Tuning a minibinder against a universal stress protein

The target is a universal stress protein from Methanobacteriales, possibly a single domain of it. The site is a helical stretch and its neighboring loops, where leucines and aromatic rings lie among acidic side chains.

Target sequence: MILYKKILLPTDGSEYSEKAGEYAIWIADKSLSQIIVLNVVDTSYLRSLPQRDLELSLENEFQEEGNAAVQKFSQTLEKSQCEGKCSIPMVSMIKKGKPAQEIVKTIEEEGIDLVVIGASGKHGFNRLYPGSVTESVVRLASCPVLVVK

Starting binder, 93 residues: SEELAKELLARLIEIVKNHDIEESKKLIVEVYREAAKEKGISEDKIDEAVDSLISFMNAYVKELGLEEGEKYSERDARKIVKLLLLMIEYFKQ

Here is the predicted structure of the unmutated complex.
Amino acid sequence: MILYKKILLPTDGSEYSEKAGEYAIWIADKSLSQIIVLNVVDTSYLRSLPQRDLELSLENEFQEEGNAAVQKFSQTLEKSQCEGKCSIPMVSMIKKGKPAQEIVKTIEEEGIDLVVIGASGKHGFNRLYPGSVTESVVRLASCPVLVVK
Amino acid sequence: SEELAKELLARLIEIVKNHDIEESKKLIVEVYREAAKEKGISEDKIDEAVDSLISFMNAYVKELGLEEGEKYSERDARKIVKLLLLMIEYFKQ
């Protein structure tokens, strides 16, 4: 019997990442796992702005959106616990950097043994859209990855 | 004044939804210049703001992996308009 100890759930607050969250909750309940919910804030393109205080202001906006995405999953988990699910330990993380790179680094740093990640629609599989993060994670992860459609 | 703020938001959303990224960039700059001149912002500050808005839009498009002939998705359109308005508010100071 395979038991996952730590499940990583990258989230951006989208319906796809929330659906992935439902699967992560179900697996964690069966495996008695901890869930680490992660948002990665990419602000690298803001460094081209010459106004430092503008850069920081926009970074704060992205941080707040990341916090909102993590809190959305926390509410989903809390609702599941009220419906009789086992109490599932959760840790919230917000990291700054390139999404796929930070997800892969978190796998190593936190000892993740399963990644559950949402897929965007058809456009999410194209390198020109944000869904390319999922494609990169599947290619680079050192542990099993469950892609939820 | 409150009505004007809502109108600017509506104008930017309409632009981003109805035009490709290349045309959206041009029209957003035009709308900003018009609004900034009406508010009495100096030409030098307007030019600085325009340079920053263009630089930001170019970087944002590149990060999304979009080509200039494409349109923003509904989600990306709402996000970029929100960020542009935050930048515009910054340059009104």

All structures and binding outcomes here are computed predictions, not experimental measurements.

The starting binder meets the site with helices 3 and 4. Helix 3 gathers around target Tyr45 and hydrogen-bonds to Gln51, while helix 4 covers target Leu54 and Leu58 and forms salt bridges with Asp12, Glu61 and Glu65. Each round modifies the incumbent, the best design so far, and is judged against it.

Round 1. What do L64M in helix 3 and R75H in helix 4 do? Result: The calculation has no clear preference, and the starting design stays. Binder position 64 gives up a glancing contact with target Pro130, His75 only grazes target Asp12 where arginine makes a salt bridge, and the pose shifts. That bridge may be dispensable.

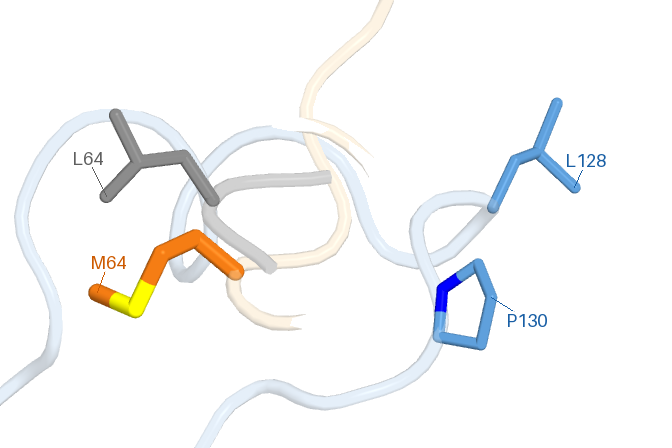
L64M near target Leu128 and Pro130, with the old side chain gray, the new orange and target residues blue. In every panel, a dashed line is a polar contact in that particular model; the text follows the consensus of the predictions, so the two can differ.

Round 2. How do S55N in helix 3 and Y90W in helix 4 fare? Result: The pair is strongly disfavored. In the incumbent, Ser55 hydrogen-bonds to target Ser48, while Tyr90 lies against target Gln51, Asp53 and Leu54, hydrogen-bonding to Asp53. Both replacements are larger and may fit poorly, but the variant cannot be placed reliably, and neither can be singled out.

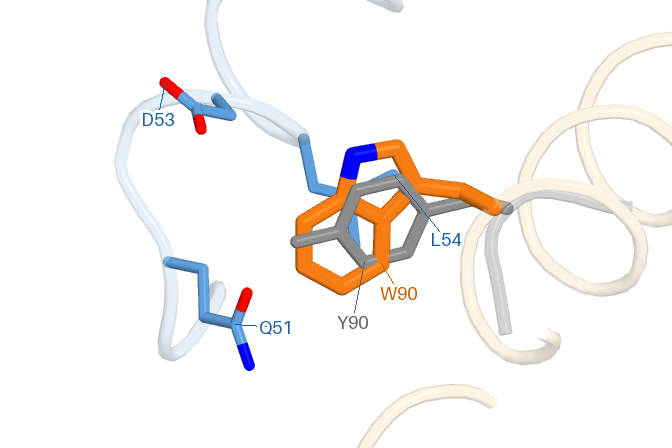
Y90W beside target Gln51, Asp53 and Leu54.

Round 3. What about G65M and E70M, in the loop between those helices? Result: The calculation strongly disfavors them. Neither original residue holds a steady target contact, yet the variant has no dependable pose. Contacts do not explain this, though the loop may rely on glycine's backbone freedom.

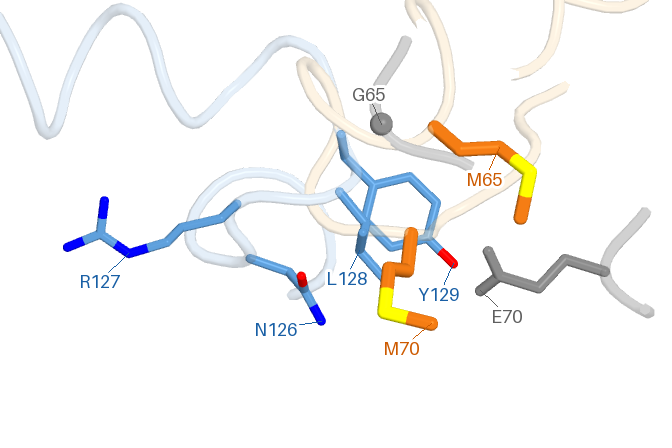
E70M and G65M, overlaid on the earlier pose, with target Asn126, Arg127, Leu128 and Tyr129.

Round 4. What happens with G65D and Y90M? Result: These too are strongly disfavored, leaving the binding mode uncertain. The binder loses both its flexible loop glycine and the ring and hydroxyl that meet target Asp53. Either loss could be responsible.

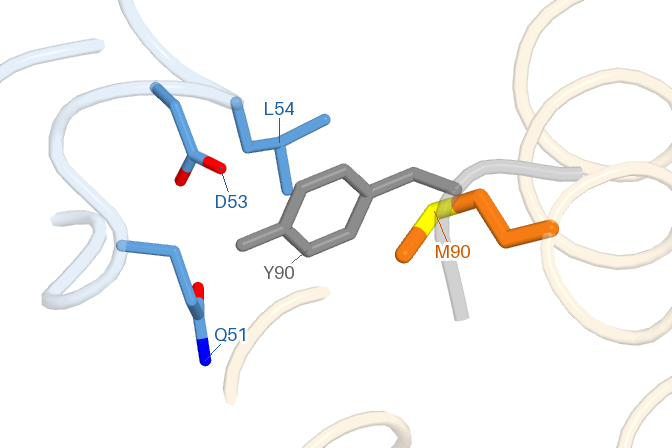
Y90M, overlaid on the earlier pose, with target Gln51, Asp53 and Leu54.

Round 5. How does the design respond to E63A in helix 3 and K82L in helix 4? Result: The variant is heavily disfavored, and no trustworthy pose emerges. The incumbent's Glu63 rests on target Tyr45 and pairs with Lys98, while its Lys82 bridges target Glu61 and Glu65. Removing these charge pairs probably outweighs any relief of the repulsion between Glu63 and target Asp42.

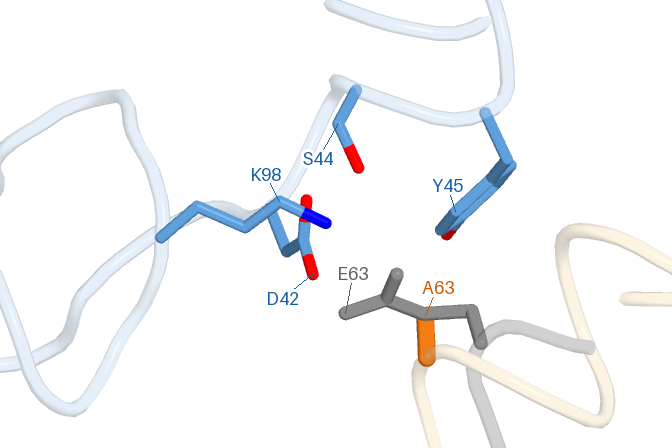
E63A among target Asp42, Ser44, Tyr45 and Lys98.

Round 6. What comes of E14D in helix 1 and K71P in the loop before helix 4? Result: The calculation strongly favors the pair, and both enter the incumbent. Binder position 14 has no steady contact either way, and Pro71 adds only a brush with target Lys122. The pose shifts, however: binder Phe56 gains packing against target Leu49, Glu63 against Ser44, and Lys82 against Glu65. Glu63 also escapes target Asp42, while binder Ser55 and Leu83 lose their contacts with target Ser48 and Phe62, respectively. Proline may stiffen the loop and reseat the helices, but its effect is not isolated.

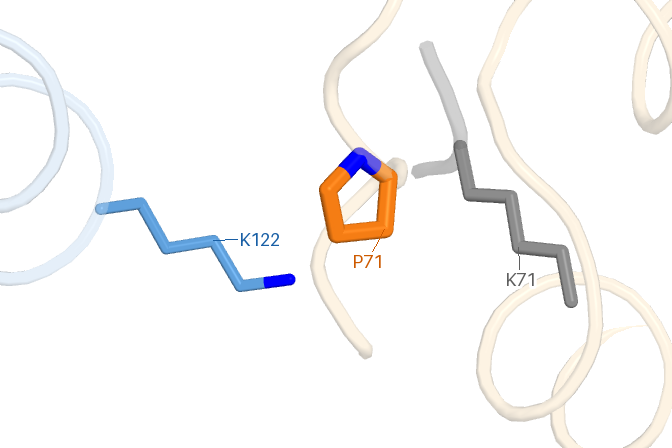
K71P near target Lys122.

Round 7. What does D20P do in the loop after helix 1? Result: It is favored and carried forward. Neither residue steadily touches the target, and binder Phe56 loses its contact with target Leu46, so the interface offers no explanation. Proline restricts the backbone and may steady this turn.

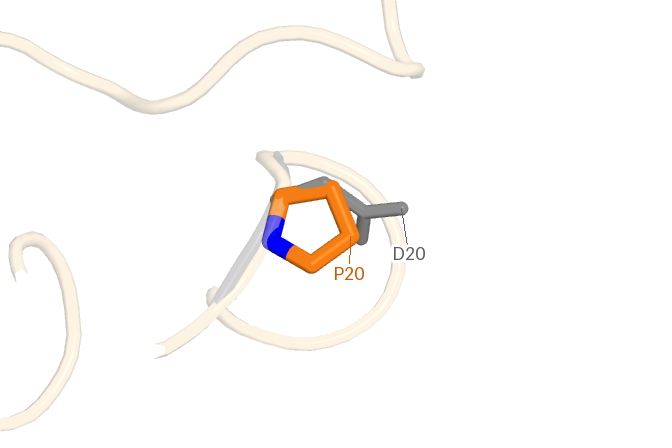
D20P, with the old binder overlaid on the new pose and no target residue close enough to draw.

Round 8. How do E22K in helix 2 and R75Q in helix 4 fare? Result: The calculation is essentially indifferent, so neither is kept. Binder position 22 has no lasting target contact as either glutamate or lysine, and Gln75 gives up the salt bridge to target Asp12. As in round 1, that bridge appears to matter little.

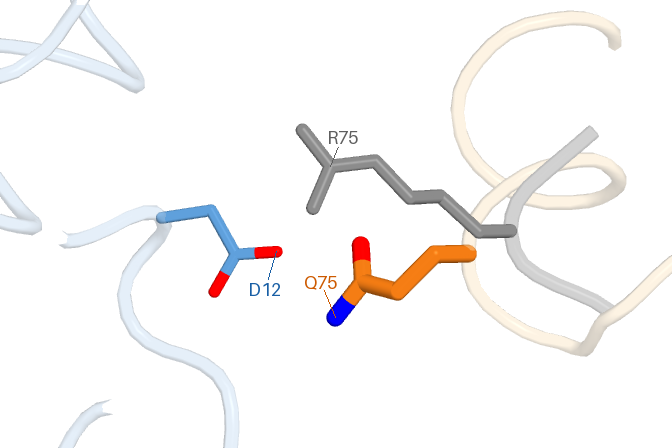
R75Q beside target Asp12.

Round 9. What about F56I in helix 3 with Y90R? Result: The combination is strongly disfavored and yields no reliable pose. The incumbent's Phe56 spans target Tyr45, Leu49 and Leu58, and its Tyr90 leans on target Gln51. Smaller, branched isoleucine may fail to cover that hydrophobic patch, although trading tyrosine for a flexible cation could also contribute.

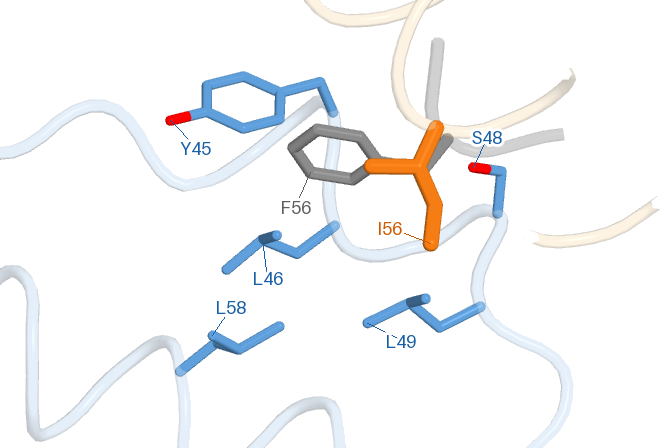
F56I among target Tyr45, Leu46, Ser48, Leu49 and Leu58.

Round 10. What follows from L83F and F91E in helix 4? Result: The calculation disfavors them by a wide margin. Binder Phe83 keeps leucine's partners, target Leu49 and Leu58, but Glu91 loses phenylalanine's contact with target Gln51. Hydrogen bonds from binder Glu48 and Ser52 to Gln51 also vanish, as does the bridge from Lys82 to target Glu65. Added bulk, added charge or both may unsettle the interface.

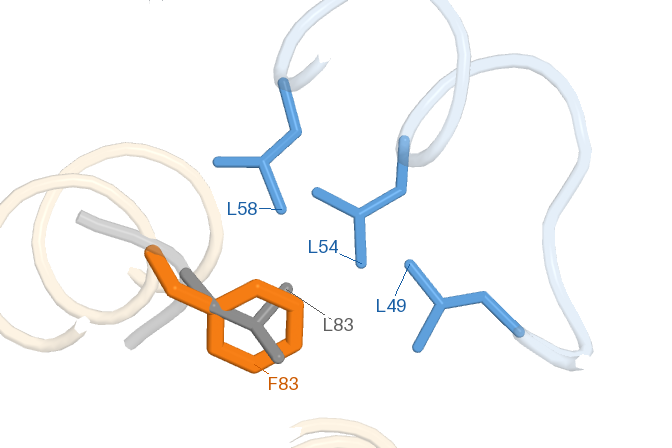
L83F with target Leu49, Leu54 and Leu58.

Round 11. What does L64N do alone? Result: It is neither favored nor disfavored, and the incumbent stands. Like leucine, asparagine only skims target Asp42 and Tyr45. A light touch on target Ser132 and a backbone hydrogen bond between binder Glu63 and target Lys98 bring no evident benefit.

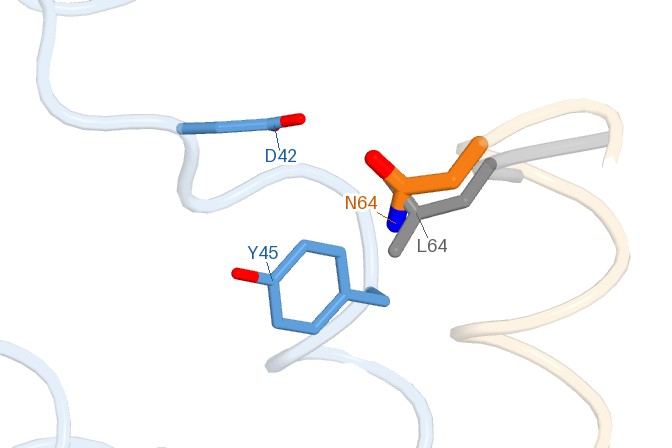
L64N near target Asp42 and Tyr45.

Round 12. How does S52D in helix 3 fare? Result: The calculation disfavors it. The binder's serine hydrogen-bonds to target Gln51, whereas aspartate sits against target Pro50, and binder Phe91 loses Gln51 as well. A small, neutral hydroxyl seems to suit this spot better than a carboxylate.

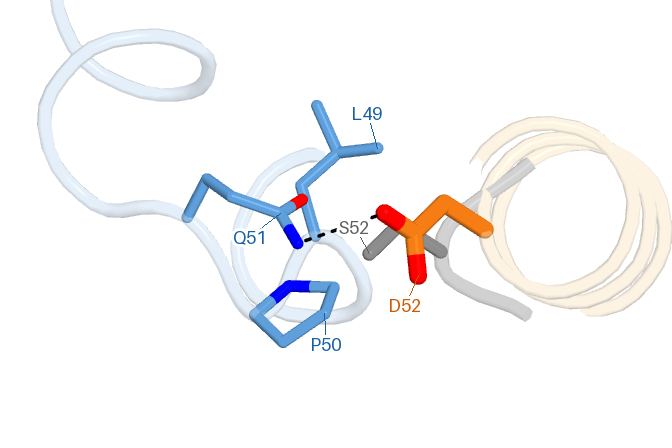
S52D beside target Leu49, Pro50 and Gln51.

Round 13. What happens with V16I in helix 1? Result: It comes out about level and is not adopted. Valine's faint contact with target Phe125 disappears with isoleucine, suggesting that it contributes little.

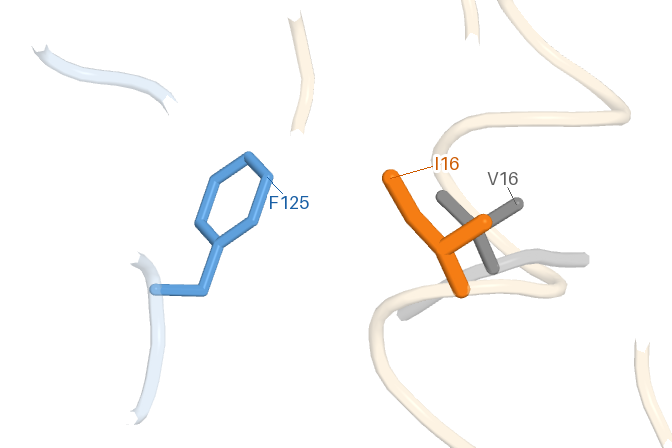
V16I near target Phe125.

Round 14. What about L64W? Result: This substitution is disfavored. Where leucine makes only light contact, Trp64 settles against target Tyr45 and forms a backbone hydrogen bond with Ser132, and binder Glu63 gains a hydrogen bond to target Ser44. These gains do not explain the outcome; the large ring may be awkward to accommodate.

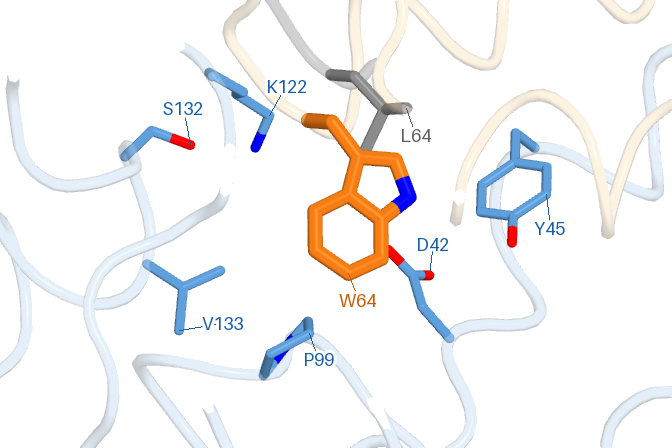
L64W with target Asp42, Tyr45, Pro99, Lys122, Ser132 and Val133.

Round 15. What does M87I do in helix 4? Result: It is strongly disfavored. Binder Met87 presses on target Leu54, which isoleucine scarcely reaches. Binder Lys82 also loses target Phe62, and a new salt bridge from Glu70 to target Lys122 does not compensate. Methionine's length and flexibility probably matter beyond its hydrophobicity.

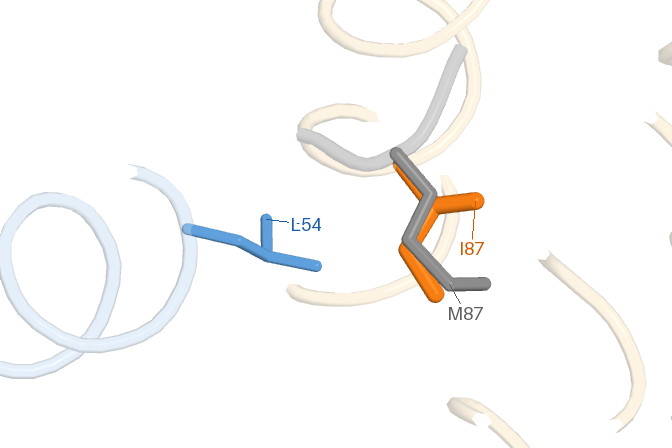
M87I beside target Leu54.

Round 16. How do L64G and the loop substitution E70V fare? Result: The calculation disfavors the pair. Binder Gly64 makes only faint contacts, while Val70 trades glutamate's brush with target Arg127 for packing against Lys122 and Tyr129. New backbone hydrogen bonds appear, but binder Glu63 loses its salt bridge to target Lys98. That loss, or glycine's weak helix propensity, may outweigh the gains.

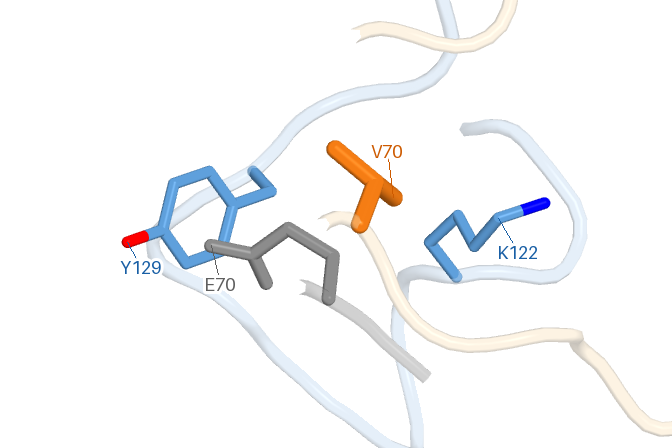
E70V with target Lys122 and Tyr129, the old binder overlaid on the new pose.

The best design is the incumbent from round 7, carrying E14D, D20P and K71P. The calculation strongly favors it over the start and models its interface with confidence.

Final sequence: SEELAKELLARLIDIVKNHPIEESKKLIVEVYREAAKEKGISEDKIDEAVDSLISFMNAYVKELGLEEGEPYSERDARKIVKLLLLMIEYFKQ

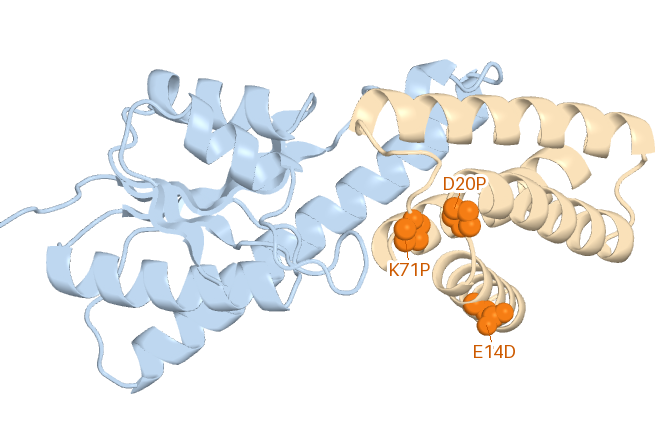
The final complex, with the target pale blue, the binder pale orange and the changed side chains as orange spheres.

What does this target want? The predictions favor a hydrophobic center: binder Phe56, Ala59 and Tyr60 around target Tyr45, binder Leu83 and Leu86 on target Leu58, and a long, flexible Met87 reaching target Leu54. Around target Gln51, they favor hydrogen bonds from binder Glu48 and a small Ser52, backed by aromatic Tyr90 and Phe91. Complementary charges complete the interface, with binder Glu63 facing target Lys98 and binder Lys82 facing target Glu61 and Glu65. Of these positions, only 52 and 87 are tested singly.

The predictions argue against isoleucine at 87, aspartate at 52 and tryptophan at 64 and, less directly, against replacing binder Gly65, the aromatics at 56, 90 and 91, or the charges at 63 and 82. Binder Arg75 appears replaceable. The favored designs keep the main contact residues and place prolines in loops, perhaps helping to hold the binding helices in position.